Predicted effects of mutations in a nanobody against a Burkholderiales RNA-binding protein

The target was an RNA-binding protein from Burkholderiales.

Target sequence: MAELLINHVQDSTSDEDVRGFLMKYGFPSYDRIQRIPGDGSRPAVLLTFDDLSVAALRKLVPRIHEMYWNNHTITALALNEPPRV

Starting nanobody, numbered sequentially: QVQLVESGGGLVQAGGSLRLSCAASGSIFSINRMGWYRQAPGKQRELVAAILSNGTTNYADSVKGRFTISRDNAKNTVYLQMNSLKPGDTAVYYCNLTEIYEDYVEEYWGQGTQVTVSS

Modelled complex:
């Protein structure tokens, strides 16, 4: 299971537009999408991939990171595995 | 900075229930996720359940319908109600807090609590 944060994805961009965009660039279809909470000044999505490892997700991130899409430059970040404790 | 304190683990028979708690102390960014991961011997750590600061939830398929995650934002505390426990739920359960900033995240982990489900 792996999670992807994408910033600068406007609330007007549909969940299916996000799915289609990611699949075009070689990501599997996400299992869940959540909009990041806030006052609307930071439109972002958090995606869950149940059958993808964090290592595999990290290899895909550069395909979309800093890409211009839907009138904005998006940034992408794979959430880390548990750090050393 | 941020510290996580877990409680509520233990030994329980199959079909039983446990409730895990995790309290976060310190200054916490308002856009965050709290949740539970678990790790069984010889397996990779996996997400069990997570809840965003706005109350929206995410569950692993293996626990859906049996586990319920909730949070108290005033106390920065996350709870995991585990019902209908199975031997396959046996693992160390770790609390996670993830602060979600625009360009990075900060992750904090609890020490882990053992959950053992006997057949």
């Amino acid at each position: 299971m792996a999670e992807l944060l994408i910033n600068h994805v406007q609330d007007s961009t549909s969940d299916e537009d996000v799915r289609g965009f990611l699949m075009k660039y070689g990501f599997p279809s996400y299992d869940r999408i959540q909009r990041i909470p806030g006052d609307g000044s930071r439109p972002a999505v958090l995606l869950t991939f149940d059958d993808l490892s964090v290592a595999a997700l990290r290899k895909l991130v550069p395909r979309i990171h800093e890409m211009y899409w839907n009138n904005h430059t998006i940034t992408a970040l794979a959430l880390n595995e548990p750090p050393r404790v | 900075q941020v510290q996580l304190v877990e409680s509520g683990g233990g030994l329980v028979q199959a079909g039983g229930s446990l409730r895990l708690s995790c309290a976060a102390s310190g200054s916490i960014f308002s856009i965050n996720r709290m949740g539970w991961y678990r790790q069984a011997p010889g397996k990779q750590r996996e997400l069990v359940a997570a809840i965003l600061s706005n109350g929206t939830t995410n569950y692993a398929d293996s626990v859906k319908g049996r586990f319920t995650i909730s949070r108290d934002n005033a106390k920065n505390t996350v709870y995991l109600q585990m019902n209908s426990l199975k031997p396959g739920d046996t693992a160390v359960y770790y609390c996670n807090l993830t602060e979600i900033y625009e360009d990075y995240v900060e992750e904090y982990w609890g020490q882990g609590t053992q959950v053992t489900v006997s057949s």

All structures and binding outcomes here were computed, and none was measured experimentally.

The first round changed binder Ser53 to Tyr in CDR2 and Thr98 to Ile in CDR3. Ser53 had grazed target Pro37, and Thr98 had no stable partner. The predicted verdict was a large improvement, and the pair entered the baseline. Tyr53 hydrogen-bonded to the backbone of target Gly38, and Ile98 brushed target Leu79. Longer reach and added hydrophobic surface may both have helped.

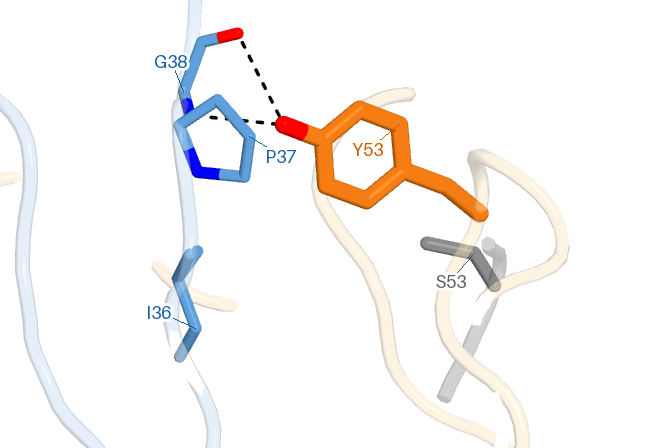
Ser53 to Tyr near target Ile36, Pro37 and Gly38, with the old side chain gray, the new one orange and target residues blue. Throughout, dashed lines are the polar contacts of just the one model drawn; the description keeps to bonds found in a majority of the models.

Round two combined Thr56 to Ser in CDR2 with Glu107 to Asp in CDR3. Thr56 had skimmed target Gln34, while Glu107 had packed against target Leu79 and Asn80 and hydrogen-bonded to the latter. The pair greatly weakened predicted binding and was discarded. Ser56 still skimmed Gln34, but Asp107 only grazed Asn80, so the lost bonds were a plausible cause.

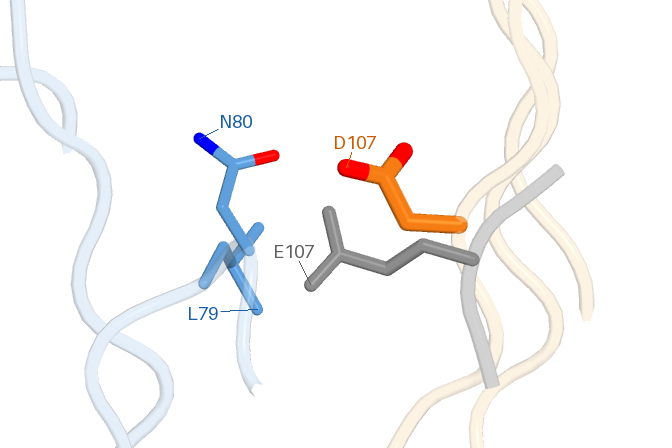
Glu107 to Asp beside target Leu79 and Asn80.

Round three paired Ile100 to Met in CDR3 with Glu107 to Asp. Ile100 had rested on target Leu5 and Ile36, and Glu107 on Leu79 and Asn80. Relative to the baseline, the pair seemed to favor the modelled complex, and it was adopted. Met100 additionally reached target Ala44, and Asp107 kept the packing and bonds of glutamate. The shorter acid could evidently serve, so the previous loss probably depended on its pairing with Ser56.

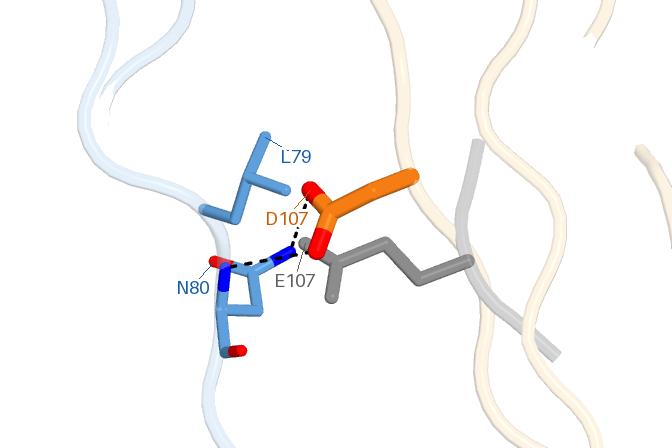
Glu107 to Asp with target Leu79 and Asn80.

Round four introduced Phe29 to Ser in CDR1, Met100 to Ile and Tyr101 to Leu. Only Met100 had held steady contacts, with target Leu5, Ile36 and Ala44. Put simply, the binder was predicted to stick more tightly, and this variant became the baseline. Ser29 stayed free of the target, while the backbones of Ile100 and Leu101 bonded to target Arg42 and Asn7, respectively. Binder Ile98 now packed on target Leu5, although Tyr53 lost its bond to Gly38. CDR3 may have seated better, but no single mutation could be credited.

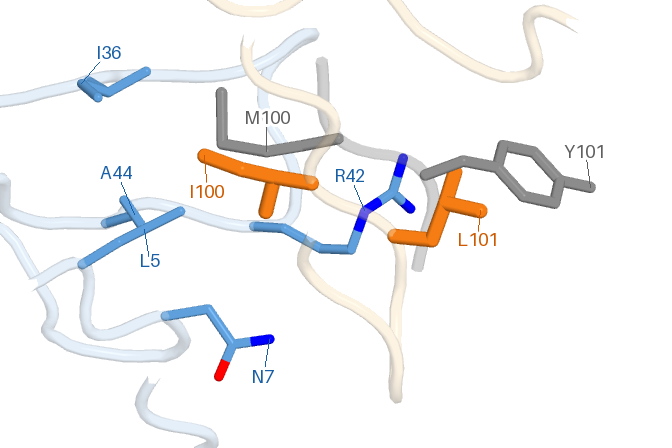
Met100 to Ile and Tyr101 to Leu among target Leu5, Asn7, Ile36, Arg42 and Ala44.

Round five tested Tyr53 to Val and Glu102 to Asp. Tyr53 had lain against target Asp39, and the Glu102 backbone had bonded to target His8. The predicted grip neither tightened nor loosened, and the baseline stood. Val53 packed on target Pro37, while Asp102 kept the backbone bond and added side-chain contacts with His8 and Arg42. These additions brought no net benefit.

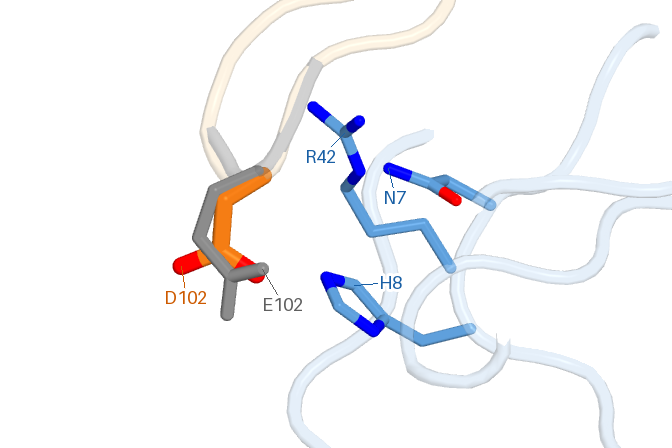
Glu102 to Asp near target Asn7, His8 and Arg42.

Round six made Ser29 to Phe, Glu102 to Pro and Asp107 to Asn. Ser29 had no partner, Glu102 had bonded to target His8, and Asp107 had packed on target Leu79 and Asn80, bonding to both the backbone and side chain of Asn80. The computed verdict was much worse. The pose shifted, Phe29 remained unengaged, Pro102 met target Arg42 instead of His8, and Asn107 kept only a bond to the Asn80 backbone. Proline lacks a backbone NH and asparagine lacks the charge, and either could have disturbed the loop.

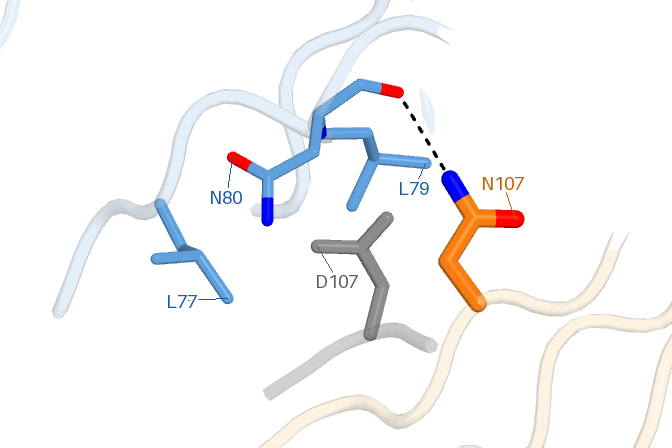
Asp107 to Asn beside target Leu77, Leu79 and Asn80.

Round seven changed Arg33 to Tyr in CDR1, Asn58 to Gly in CDR2 and Ile100 to Val. Arg33 and Asn58 had hydrogen-bonded to target Gln34, with Arg33 also lying on Ile36 and Leu46, and Ile100 had contacted target Leu5, Ile36 and Arg42. Together the mutations sharply weakened predicted binding. No reliable pose emerged, though removing both partners of Gln34 while shrinking a hydrophobic contact was a possible cause.

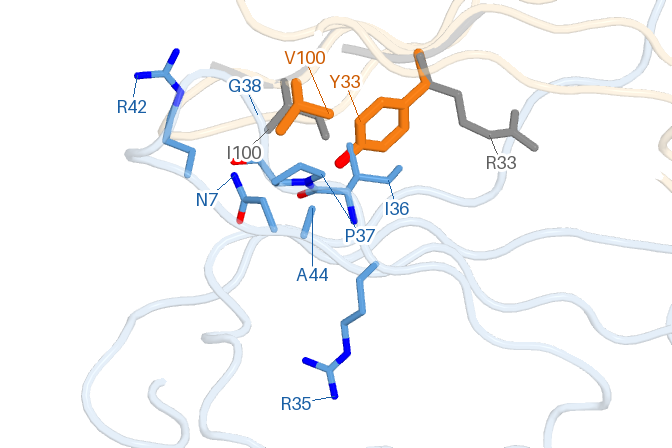
Arg33 to Tyr and Ile100 to Val, laid onto the baseline pose, near target Asn7, Arg35 to Gly38, Arg42 and Ala44.

Round eight tried Leu101 to Trp and Asp107 to Phe. Leu101 had bonded through its backbone to target Asn7, and Asp107 had engaged target Leu79 and Asn80. Against the baseline, the pair seemed to strongly disfavor the modelled complex. The Trp101 backbone bonded to target Arg42 instead, and Phe107 packed on target Leu77 and Leu79. Hydrophobic packing apparently could not replace the bonds to Asn80.

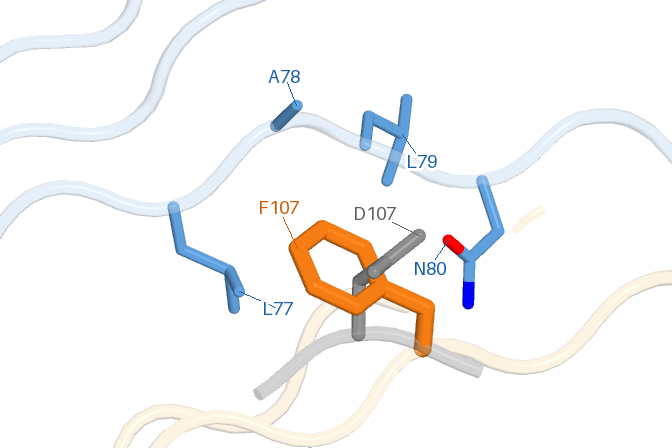
Asp107 to Phe beside target Leu77, Ala78, Leu79 and Asn80.

Round nine combined Arg33 to Ile, Tyr53 to Arg and Asp107 to Thr. Arg33 had contacted target Gln34, Ile36 and Leu46, Tyr53 target Asp39, and Asp107 target Leu79 and Asn80. In short, this binder was expected to stick far less tightly. It could not be placed with confidence, perhaps because two charged hydrogen-bonding side chains were removed at once.

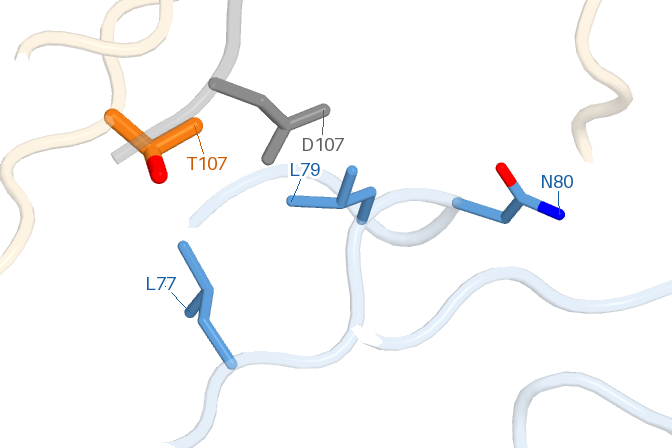
Asp107 to Thr near target Leu77, Leu79 and Asn80.

Round ten made Arg33 to Lys, Glu102 to Tyr and Asp107 to Glu, at the binder's contacts with target Gln34, His8 and Asn80, respectively. The predicted grip loosened greatly, and the pose was uncertain. Glutamate had bonded well at position 107 earlier, so suspicion fell more on the bulky Tyr102 or on Lys33, which kept arginine's charge but lacked its broad hydrogen-bonding head.

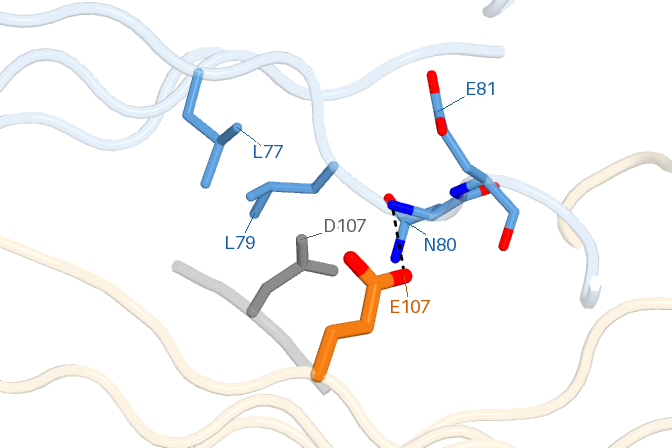
Asp107 to Glu near target Leu77, Leu79, Asn80 and Glu81.

Round eleven changed Val105 to Asn and Glu106 to Gln in CDR3. Val105 had packed on target Leu5, Asn7 and Leu77, and Glu106 had grazed target Leu77 and Asn80. The predicted verdict was steady, and the baseline was retained. Asn105 stayed on both leucines and bonded to target Asn7 and Thr75, while Gln106 only brushed Leu77. This partly polar patch seemed to accept a small side chain of either character.

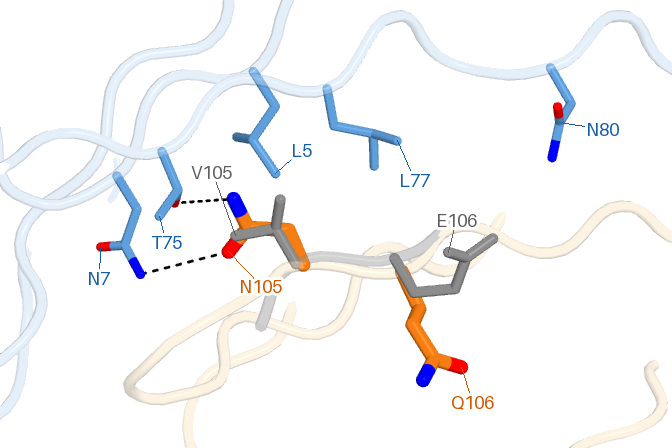
Val105 to Asn and Glu106 to Gln near target Leu5, Asn7, Thr75, Leu77 and Asn80.

Round twelve tested Tyr53 to Leu and Asp107 to Leu. Tyr53 had touched target Asp39, and Asp107 target Leu79 and Asn80. The pair greatly weakened computed binding. Leu53 found no lasting partner, Leu107 held only Leu79, and binder Ile98 lost its packing on target Leu5 and Leu46. Leucine resembles aspartate in shape but cannot form side-chain hydrogen bonds, which probably mattered beside Asn80.

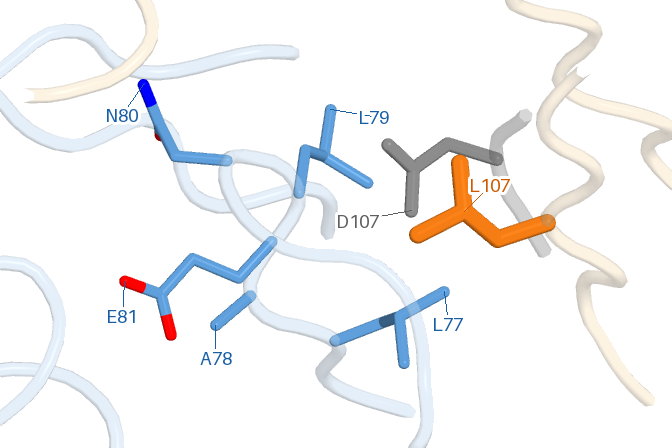
Asp107 to Leu alongside target Leu77 to Glu81.

Round thirteen paired Leu52 to Ala in CDR2 with Leu101 to Trp. Leu52 had skimmed target Gln34 through Pro37, and Leu101 had bonded to target Asn7. Complex formation was predicted to be about unaffected, so the baseline remained. Ala52 packed on Pro37, and Trp101 kept the backbone bond to Asn7. Tryptophan's acceptance here pointed to Phe107 as the likelier liability in round eight.

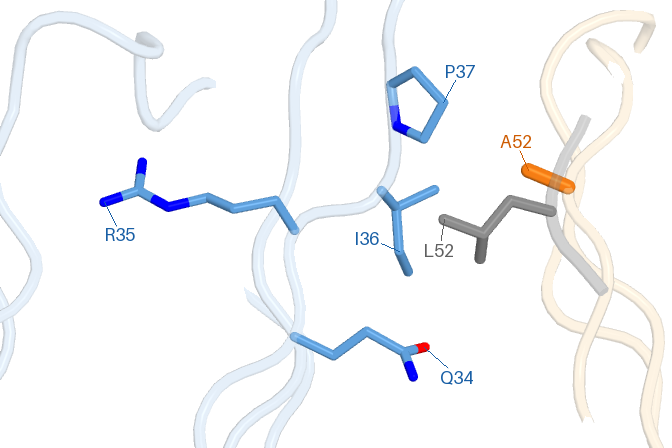
Leu52 to Ala beside target Gln34, Arg35, Ile36 and Pro37.

Round fourteen introduced Asn54 to His in CDR2 and Leu101 to Thr. Asn54 had rested on target Pro37, and the Leu101 backbone had bonded to target Asn7. Put simply, the variant was predicted to stick less tightly. Both contacts survived, although the backbone of binder Asp107 lost its bond to target Asn80. The contacts did not clearly explain the decline.

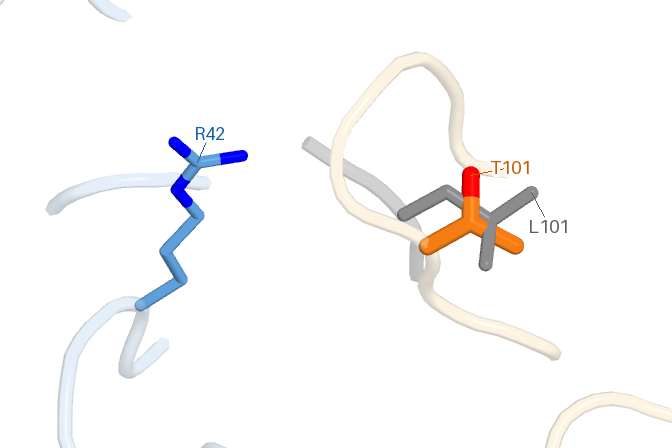
Leu101 to Thr near target Arg42.

Round fifteen made Ile98 to Pro and Asp107 to Asn. Ile98 had packed on target Leu5 and Leu46, and Asp107 on target Leu79 and Asn80. The modelled grip loosened sharply. Pro98 packed on Leu79 instead, and Asn107 bonded only to that residue's backbone. Losing both the hydrophobic patch and the Asn80 bonds probably contributed, and proline may have distorted the base of CDR3.

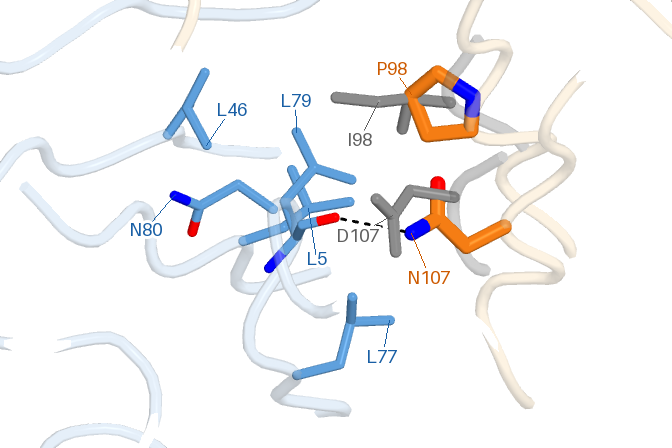
Asp107 to Asn and Ile98 to Pro among target Leu5, Leu46, Leu77, Leu79 and Asn80.

Round sixteen combined Tyr53 to Gln, Asn54 to Met and Ile98 to Tyr. The original residues had packed, in turn, on target Asp39, Pro37, and Leu5 with Leu46. The predicted verdict was much worse, with no dependable pose. Tyrosine may have been too bulky at position 98, but the CDR2 mutations could not be excluded.

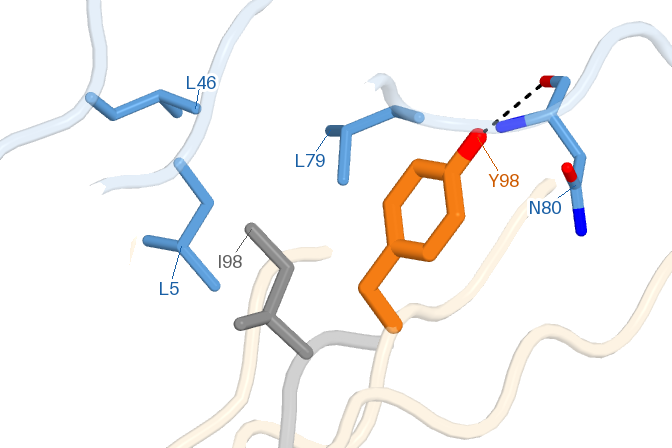
Ile98 to Tyr near target Leu5, Leu46, Leu79 and Asn80.

The best design was the round-four baseline, which carried Phe29 to Ser, Ser53 to Tyr, Thr98 to Ile, Tyr101 to Leu and Glu107 to Asp. It was predicted to bind far better than the start, with a confidently modelled interface.

Final sequence: QVQLVESGGGLVQAGGSLRLSCAASGSISSINRMGWYRQAPGKQRELVAAILYNGTTNYADSVKGRFTISRDNAKNTVYLQMNSLKPGDTAVYYCNLIEILEDYVEDYWGQGTQVTVSS

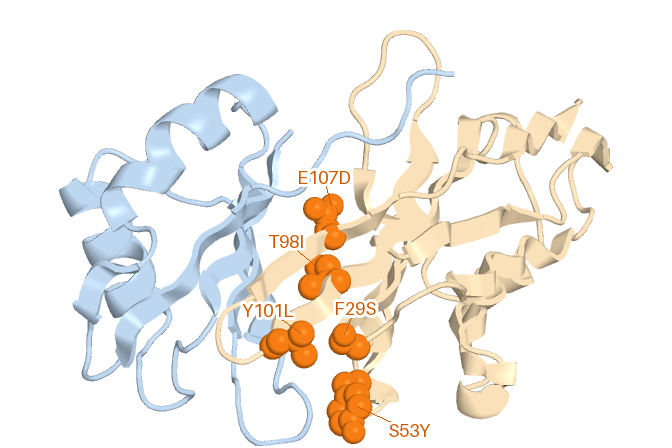
The final complex, with the target pale blue, the binder pale orange and side chains differing from the start as orange spheres.

Overall, the predictions favored aliphatic side chains at binder positions 98 and 100, covering the target's strand residues Leu5, Ile36 and Leu46. They also favored an acid at 107 bonding to target Asn80, arginine at 33 reaching target Gln34, and a CDR3 backbone at 100 to 102 free to bond with target Arg42, Asn7 and His8. The unmutated framework residues Tyr37, Arg45, Tyr94 and Trp109 completed the interface against both ends of the target chain. Binder positions 52, 105 and 106 appeared tolerant, while 53 and 101 accepted some replacements. The predictions argued against uncharged residues at 107, replacing Arg33, proline at 98 or 102, and tyrosine at 98, although each was tested only alongside other mutations.